The target is a DUF2493 domain-containing protein from Actinomycetes.

Target sequence: MTTPRVLVTGSRTWTDTTVIRDALAKIWQWRPDTVLVTGACPRGADRLAEECWTHWGGQIEQWLADWDRHGRAAGFRRNEHMVAAGADYCLAFIHDNSRGATHCAQAAQRAGIHTVIHRNCHSSTTKD

Starting nanobody, numbered sequentially along the chain: QVQLQESGGGLVQPGGSLRLSCAASGFTISNGVMGWFRQAPGKEREFVAASLVSNGITNYADSVKGRFTISTDNAKNTVYLQMNSLNSGDTAVYYCAAVRDGRVIYSNAKFYDYWGQGTQVTVSS

Predicted complex (target, then binder):
Amino acid sequence: MTTPRVLVTGSRTWTDTTVIRDALAKIWQWRPDTVLVTGACPRGADRLAEECWTHWGGQIEQWLADWDRHGRAAGFRRNEHMVAAGADYCLAFIHDNSRGATHCAQAAQRAGIHTVIHRNCHSSTTKD
Amino acid sequence: QVQLQESGGGLVQPGGSLRLSCAASGFTISNGVMGWFRQAPGKEREFVAASLVSNGITNYADSVKGRFTISTDNAKNTVYLQMNSLNSGDTAVYYCAAVRDGRVIYSNAKFYDYWGQGTQVTVSS
């Protein structure tokens, strides 16, 4: 019996916790034993998703970048390795065409991982 | 090369407190996951606490939740374990552990690449 794995990727500037919670709630309702796979980014989508999943008691698998060895390239290399390990689904949360999140989501799609992309733009589009 | 050195263990009465320290060299703790594990005689090593240092997310074993606190001092490259309300079940050798890159499940010792030599904590009545 294979435990599902759901890859989360997203912008460091993502702040909308409701979108993330609602997406994760569907996964939780389906299989609460799902392992949430993240890049361990300290801000944005990774942090918000980890806080939510941990709050519900879910298990998290983190992929740490080797910043000491690879410098600025470490995040992209970590994303490639994370995608190569495979997942049943990818949830991407992309703010303002974030390069890292877009790269990871595209890599997941090319790897054949079913990918759901959530996008938002800076709140300046609000009319009220 | 990565080295971890624990300190702060000792003998303490039930209900007492100790603070363990783990000084890291050879990598920056804010880039990794730092964990505390413990092993009592004749038992397997068990998870105590872990921190994803960069974002401050922490996790604890149920047996220590509310009594133990993991924290860090990034300037000293040191992780701490504050242990309060100690009881005889807390008697063990405490190990600091680290992962600087790659995959980790924080409560699972097999994912940690680097380990200290351990520090003895003894809670005696």

Every structure described here, and every gain, loss or lack of change in binding, is computed rather than measured.

What do p.Val33Pro and p.Gly102Ser do to the starting nanobody, the first template?

Prediction: Binding is greatly reduced. In the template, Val33 in CDR1 rests against target Leu64, and Gly102 in CDR3 forms a backbone hydrogen bond with the same residue. The new design cannot be placed reliably on the target, and the two substitutions cannot be judged separately.

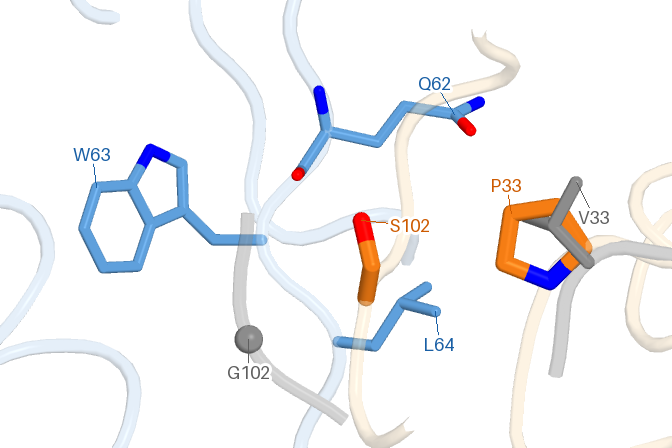
Substitutions p.Val33Pro and p.Gly102Ser, overlaid on the earlier pose near target Gln62, Trp63 and Leu64, with old side chains gray, new ones orange and target residues blue. Only one of the repeated predictions is pictured each time, with dashes for its possible hydrogen bonds; the text counts only contacts that most of the models share.

How does p.Asp101Tyr in CDR3 affect binding?

Prediction: It is predicted to be beneficial. Asp101 lies against target Asp66, pairing two negative charges. Tyrosine keeps that contact and also reaches target Leu64. Less repulsion and more hydrophobic packing probably outweigh a lost contact between binder Asn31 and target Trp67. This design becomes the template.

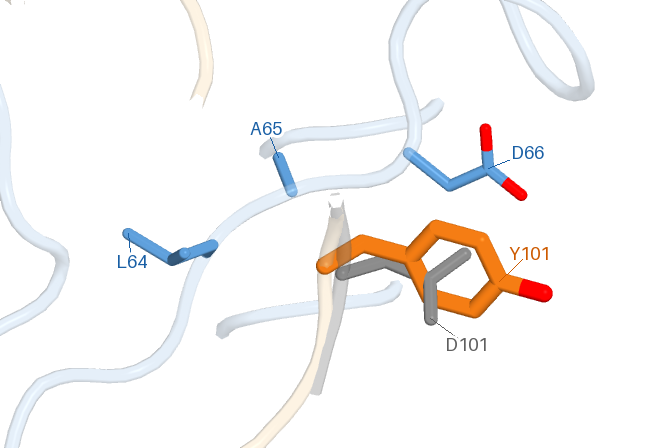
Substitution p.Asp101Tyr with target Leu64, Ala65 and Asp66.

What about p.Ile105Met, further along CDR3?

Prediction: Binding is essentially unchanged. Ile105 touches target Glu61, while the longer methionine also reaches target Val35 and Gln59. Extra reach alone appears to add little, and the template stays as it is.

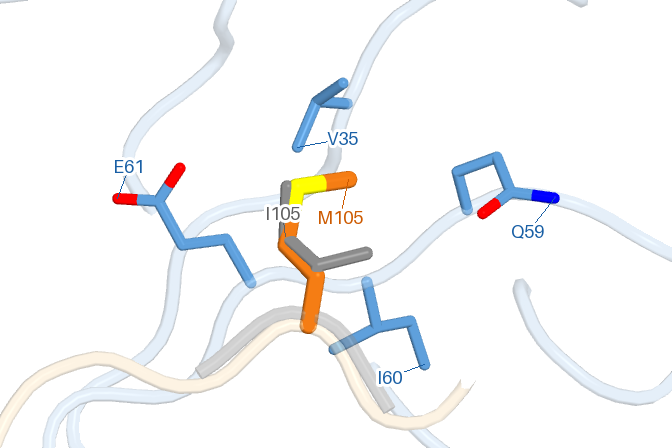
Substitution p.Ile105Met with target Val35, Gln59 and Glu61.

How does p.Ile105Arg compare with the template?

Prediction: It is expected to strengthen binding. Arginine touches the same target residues as methionine, but adds a salt bridge to Glu61 and a hydrogen bond to Gln59. These polar interactions probably explain the gain, despite the nearby positive charge of target Arg5. Arg105 joins the template.

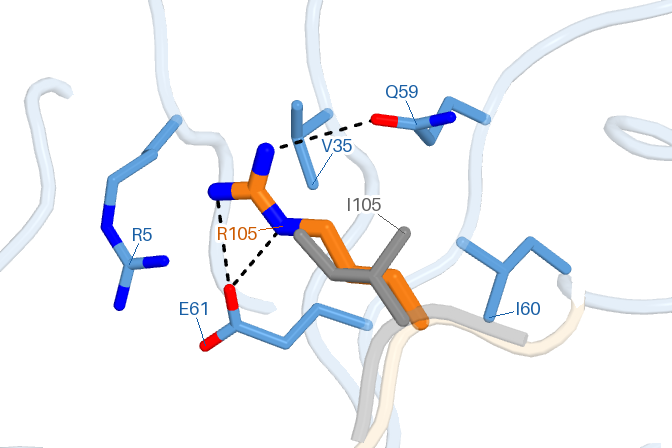
Substitution p.Ile105Arg with target Arg5, Val35, Gln59 and Glu61.

What follows from combining p.Ile57His in CDR2 with p.Arg105Ile?

Prediction: The pair is disfavored by the calculation. Ile57 sits against Glu50 and Glu51 on a target helix, whereas histidine only grazes Arg47 and Glu50 there. Restoring Ile105 gives up the salt bridge and hydrogen bond just gained. That reversal could account for the decline, so histidine's share is uncertain.

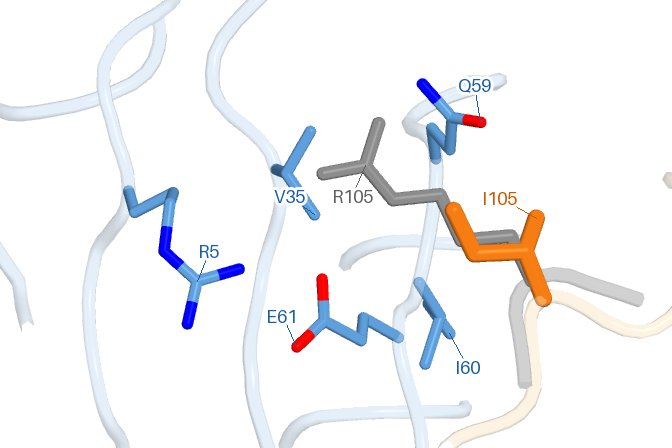
The p.Arg105Ile site with target Arg5, Val35, Gln59 and Glu61.

Does p.Asn55Ser in CDR2 make a difference?

Prediction: It is predicted to be neutral. Asn55 lies against target Pro42 and hydrogen-bonds to target Glu50. Serine exchanges these contacts for a backbone-mediated hydrogen bond with target Arg47, apparently an even trade. The template keeps Asn55.

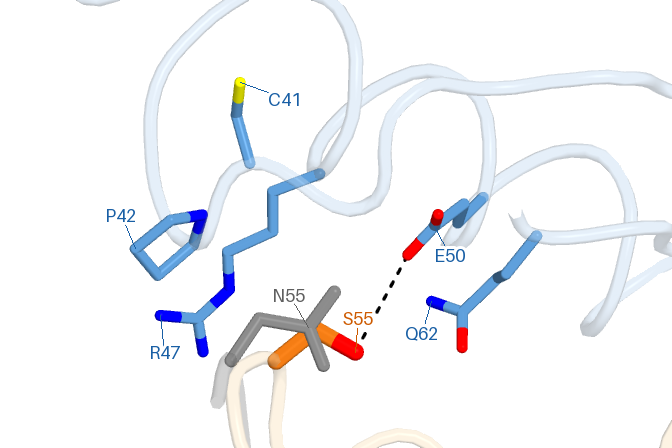
Substitution p.Asn55Ser with target Pro42, Arg47 and Glu50.

How do p.Asn55Glu and p.Tyr106Asn fare together?

Prediction: They are predicted to impair binding severely. Glu55 keeps the contact with target Pro42 and makes a backbone-mediated hydrogen bond with target Arg47, but puts a negative charge beside target Glu50, formerly a hydrogen-bond partner. In CDR3, Tyr106 brushes target Thr54, Gly58 and Ile60, and asparagine brushes only Ile60. Repulsion is a plausible cause, though losing the ring may also matter.

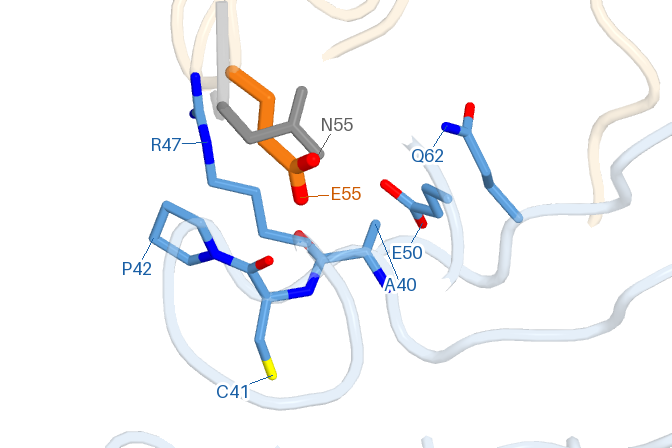
The p.Asn55Glu site with target Pro42, Arg47 and Glu50.

What is the effect of p.Asn55Tyr with p.Arg103Val?

Prediction: Binding is reduced. Tyr55 still touches target Pro42, but both the hydrogen bond from position 55 and the packing of binder Ile57 against target Glu50 disappear. In CDR3, valine retains Arg103's contacts with target Glu61 and Trp63 but cannot form its salt bridge to Glu61. Either substitution could be responsible.

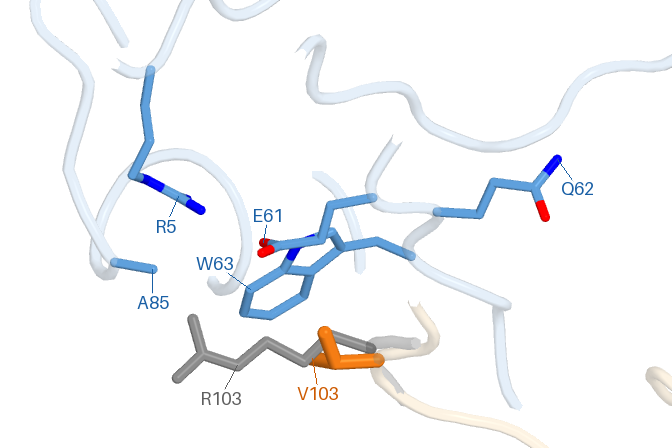
The p.Arg103Val site with target Arg5, Glu61 and Trp63.

What happens with p.Arg103Tyr and p.Arg105Gln?

Prediction: The calculation strongly disfavors them. Both template arginines form salt bridges with target Glu61, and neither replacement is charged. No dependable binding pose emerges, so the new contacts are unknown, but the result suggests that this glutamate calls for a positive partner.

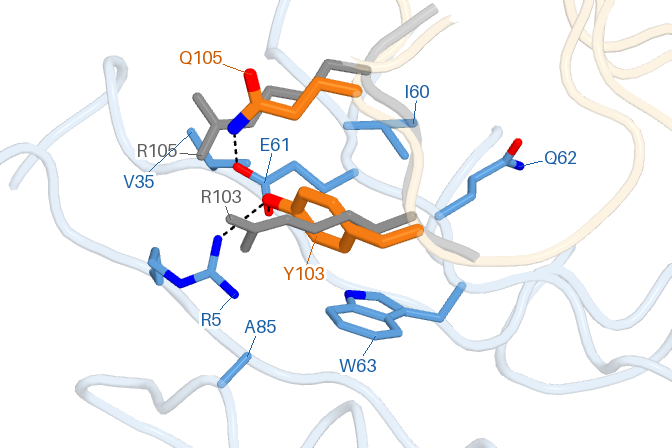
Substitutions p.Arg103Tyr and p.Arg105Gln with target Arg5, Glu61 and Trp63.

What does p.Asn55Phe do?

Prediction: It is expected to weaken binding. Phenylalanine touches target Pro42 but cannot replace asparagine's hydrogen bond to target Glu50, and binder Ile57 loses its contact with that glutamate too. Serine gives up the same bond without penalty, so the trouble may be a bulky ring that brings no substitute bond.

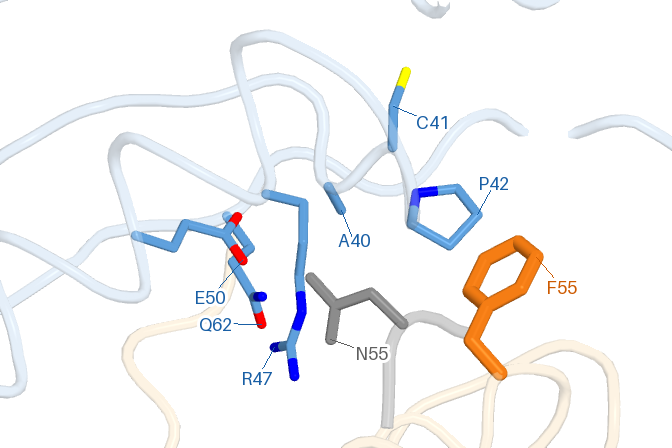
Substitution p.Asn55Phe with target Pro42, Arg47 and Glu50.

And p.Asn55Tyr on its own?

Prediction: It is predicted to be deleterious. As with phenylalanine, contact with target Pro42 survives while binder positions 55 and 57 both lose their hold on target Glu50. The hydroxyl finds no target partner. This substitution could therefore explain the earlier decline without p.Arg103Val.

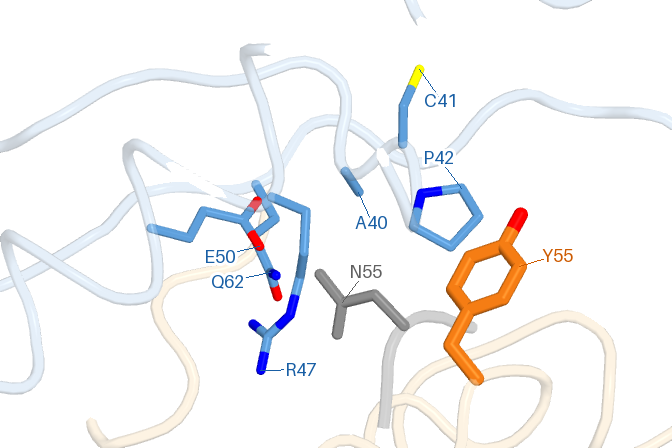
Substitution p.Asn55Tyr with target Pro42, Arg47 and Glu50.

What results from p.Arg100Lys and p.Arg105Lys in CDR3?

Prediction: Binding is impaired. Position 100 only skims target Leu64 with either side chain. Lys105 still touches target Glu61, but lacks arginine's salt bridge and its contacts with target Val35 and Gln59. Position 105 is the likelier cause, hinting that arginine's length and broad guanidinium group matter as well as its charge.

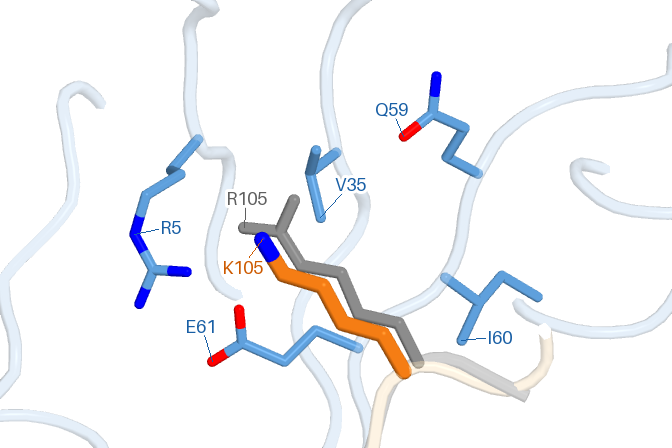
The p.Arg105Lys site with target Val35, Gln59 and Glu61.

Does p.Ser107Gln in CDR3 change anything?

Prediction: Binding stays about the same. Ser107 makes only glancing contact with target Gln59, and glutamine finds no consistent partner. This position seems peripheral, and the template retains serine.

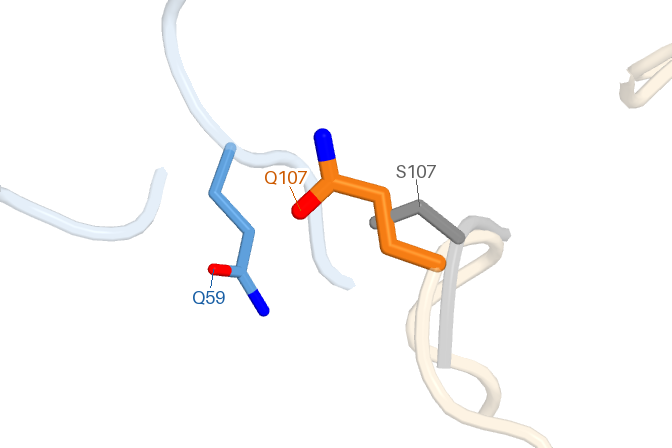
Substitution p.Ser107Gln with target Gln59.

How does p.Gly102Arg fare?

Prediction: It is predicted to weaken binding sharply. The backbone hydrogen bond to target Leu64 persists, but binder Val99 and Val104 both lose their packing against that leucine. New hydrogen bonds, from binder Asn31 to target Asp68 and from binder Asn55 to the backbone of target Ala40, do not compensate. The loop may need glycine's small size or flexibility to fit around Leu64.

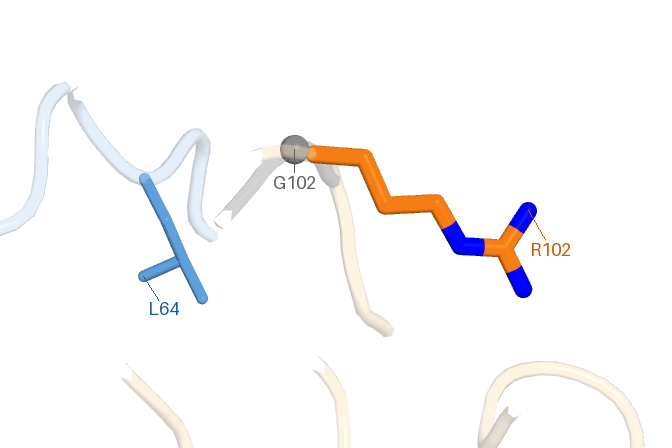
Substitution p.Gly102Arg with target Leu64.

What is the outcome of p.Val104Asn in CDR3?

Prediction: Binding is reduced. Val104 forms a backbone hydrogen bond with target Gln62 and nestles against both Gln62 and Leu64. Asparagine preserves only the hydrogen bond, suggesting that this target strand also needs a nonpolar side chain packed against it.

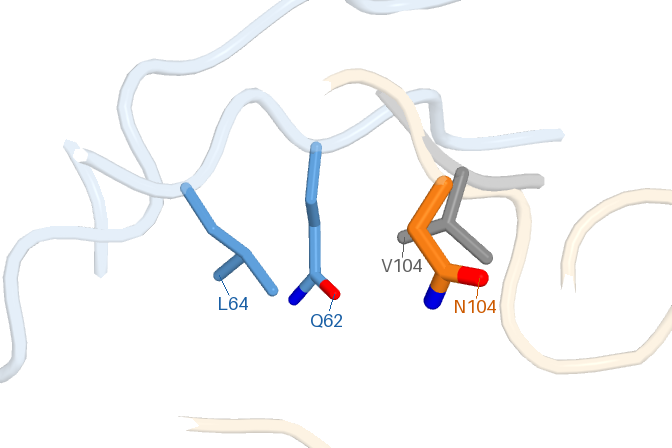
Substitution p.Val104Asn with target Gln62 and Leu64.

What does p.Tyr101Gly bring?

Prediction: It is disfavored by the calculation. Tyr101 covers target Leu64 and Asp66, which glycine hardly reaches. Binder Asn31 gains a hydrogen bond to target Asp68, and binder Arg100 a salt bridge to target Asp66, yet these fall short. Tyrosine's value thus seems to include its packing, beyond simply removing the original negative charge.

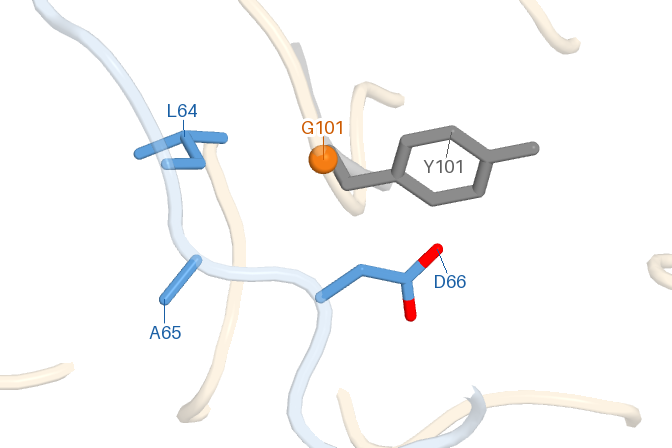
Substitution p.Tyr101Gly with target Leu64, Ala65 and Asp66.

How do p.Asn55Ser and p.Ile57Leu work together?

Prediction: Binding is improved. Ser55 gives up the hydrogen bond to target Glu50, but lies against target Pro42 and Arg47 and makes a backbone-mediated hydrogen bond with the latter. Leu57 keeps isoleucine's contacts with target Glu50 and Glu51 and adds Arg47. Elsewhere, binder Asn59 meets target Thr54, and binder Arg100 forms a salt bridge with target Asp68. Since serine alone is neutral, the gain probably comes from leucine or from the pairing, which may seat CDR2 better on the helix. Both substitutions are kept.

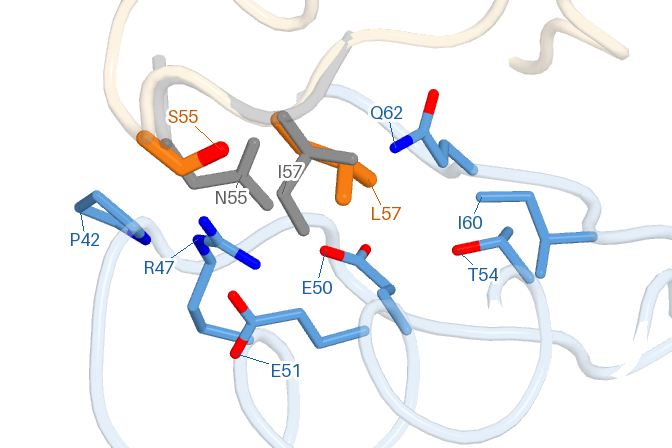
Substitutions p.Asn55Ser and p.Ile57Leu with target Pro42, Arg47, Glu50 and Glu51.

Which design ranks highest overall?

The last template does, carrying p.Asn55Ser, p.Ile57Leu, p.Asp101Tyr and p.Ile105Arg. It is predicted to bind far better than the starting nanobody, and its interface is modelled with confidence.

Final sequence: QVQLQESGGGLVQPGGSLRLSCAASGFTISNGVMGWFRQAPGKEREFVAASLVSSGLTNYADSVKGRFTISTDNAKNTVYLQMNSLNSGDTAVYYCAAVRYGRVRYSNAKFYDYWGQGTQVTVSS

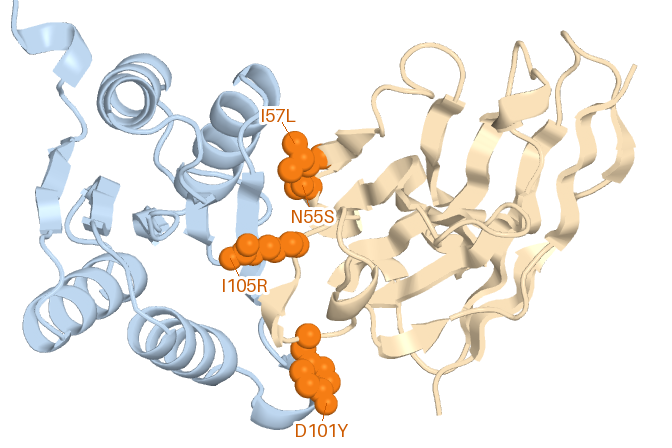
The final complex, with the target pale blue, the binder pale orange and side chains that differ from the start as orange spheres.

What does this target want from a binder?

The predictions favor a CDR3 that runs along the target strand from Glu61 to Leu64, held by backbone hydrogen bonds from binder Gly102 and Val104. They favor keeping glycine at 102 and a nonpolar side chain at 104, while binder Val33, Val99 and an aromatic ring at 101 surround target Leu64. Target Glu61 is best met by arginine, most clearly at binder position 105, with Arg103 supplying another salt bridge. In CDR2, they favor a small polar residue at 55 beside target Pro42, and leucine at 57, paired with Ser55, against the helix bearing target Arg47, Glu50 and Glu51.

The calculations argue against aromatic rings at binder position 55, a large side chain at 102, lost packing at 101 or 104, and removing both arginines that face target Glu61. Acidic residues beside target Asp66, and probably Glu50, are also best avoided.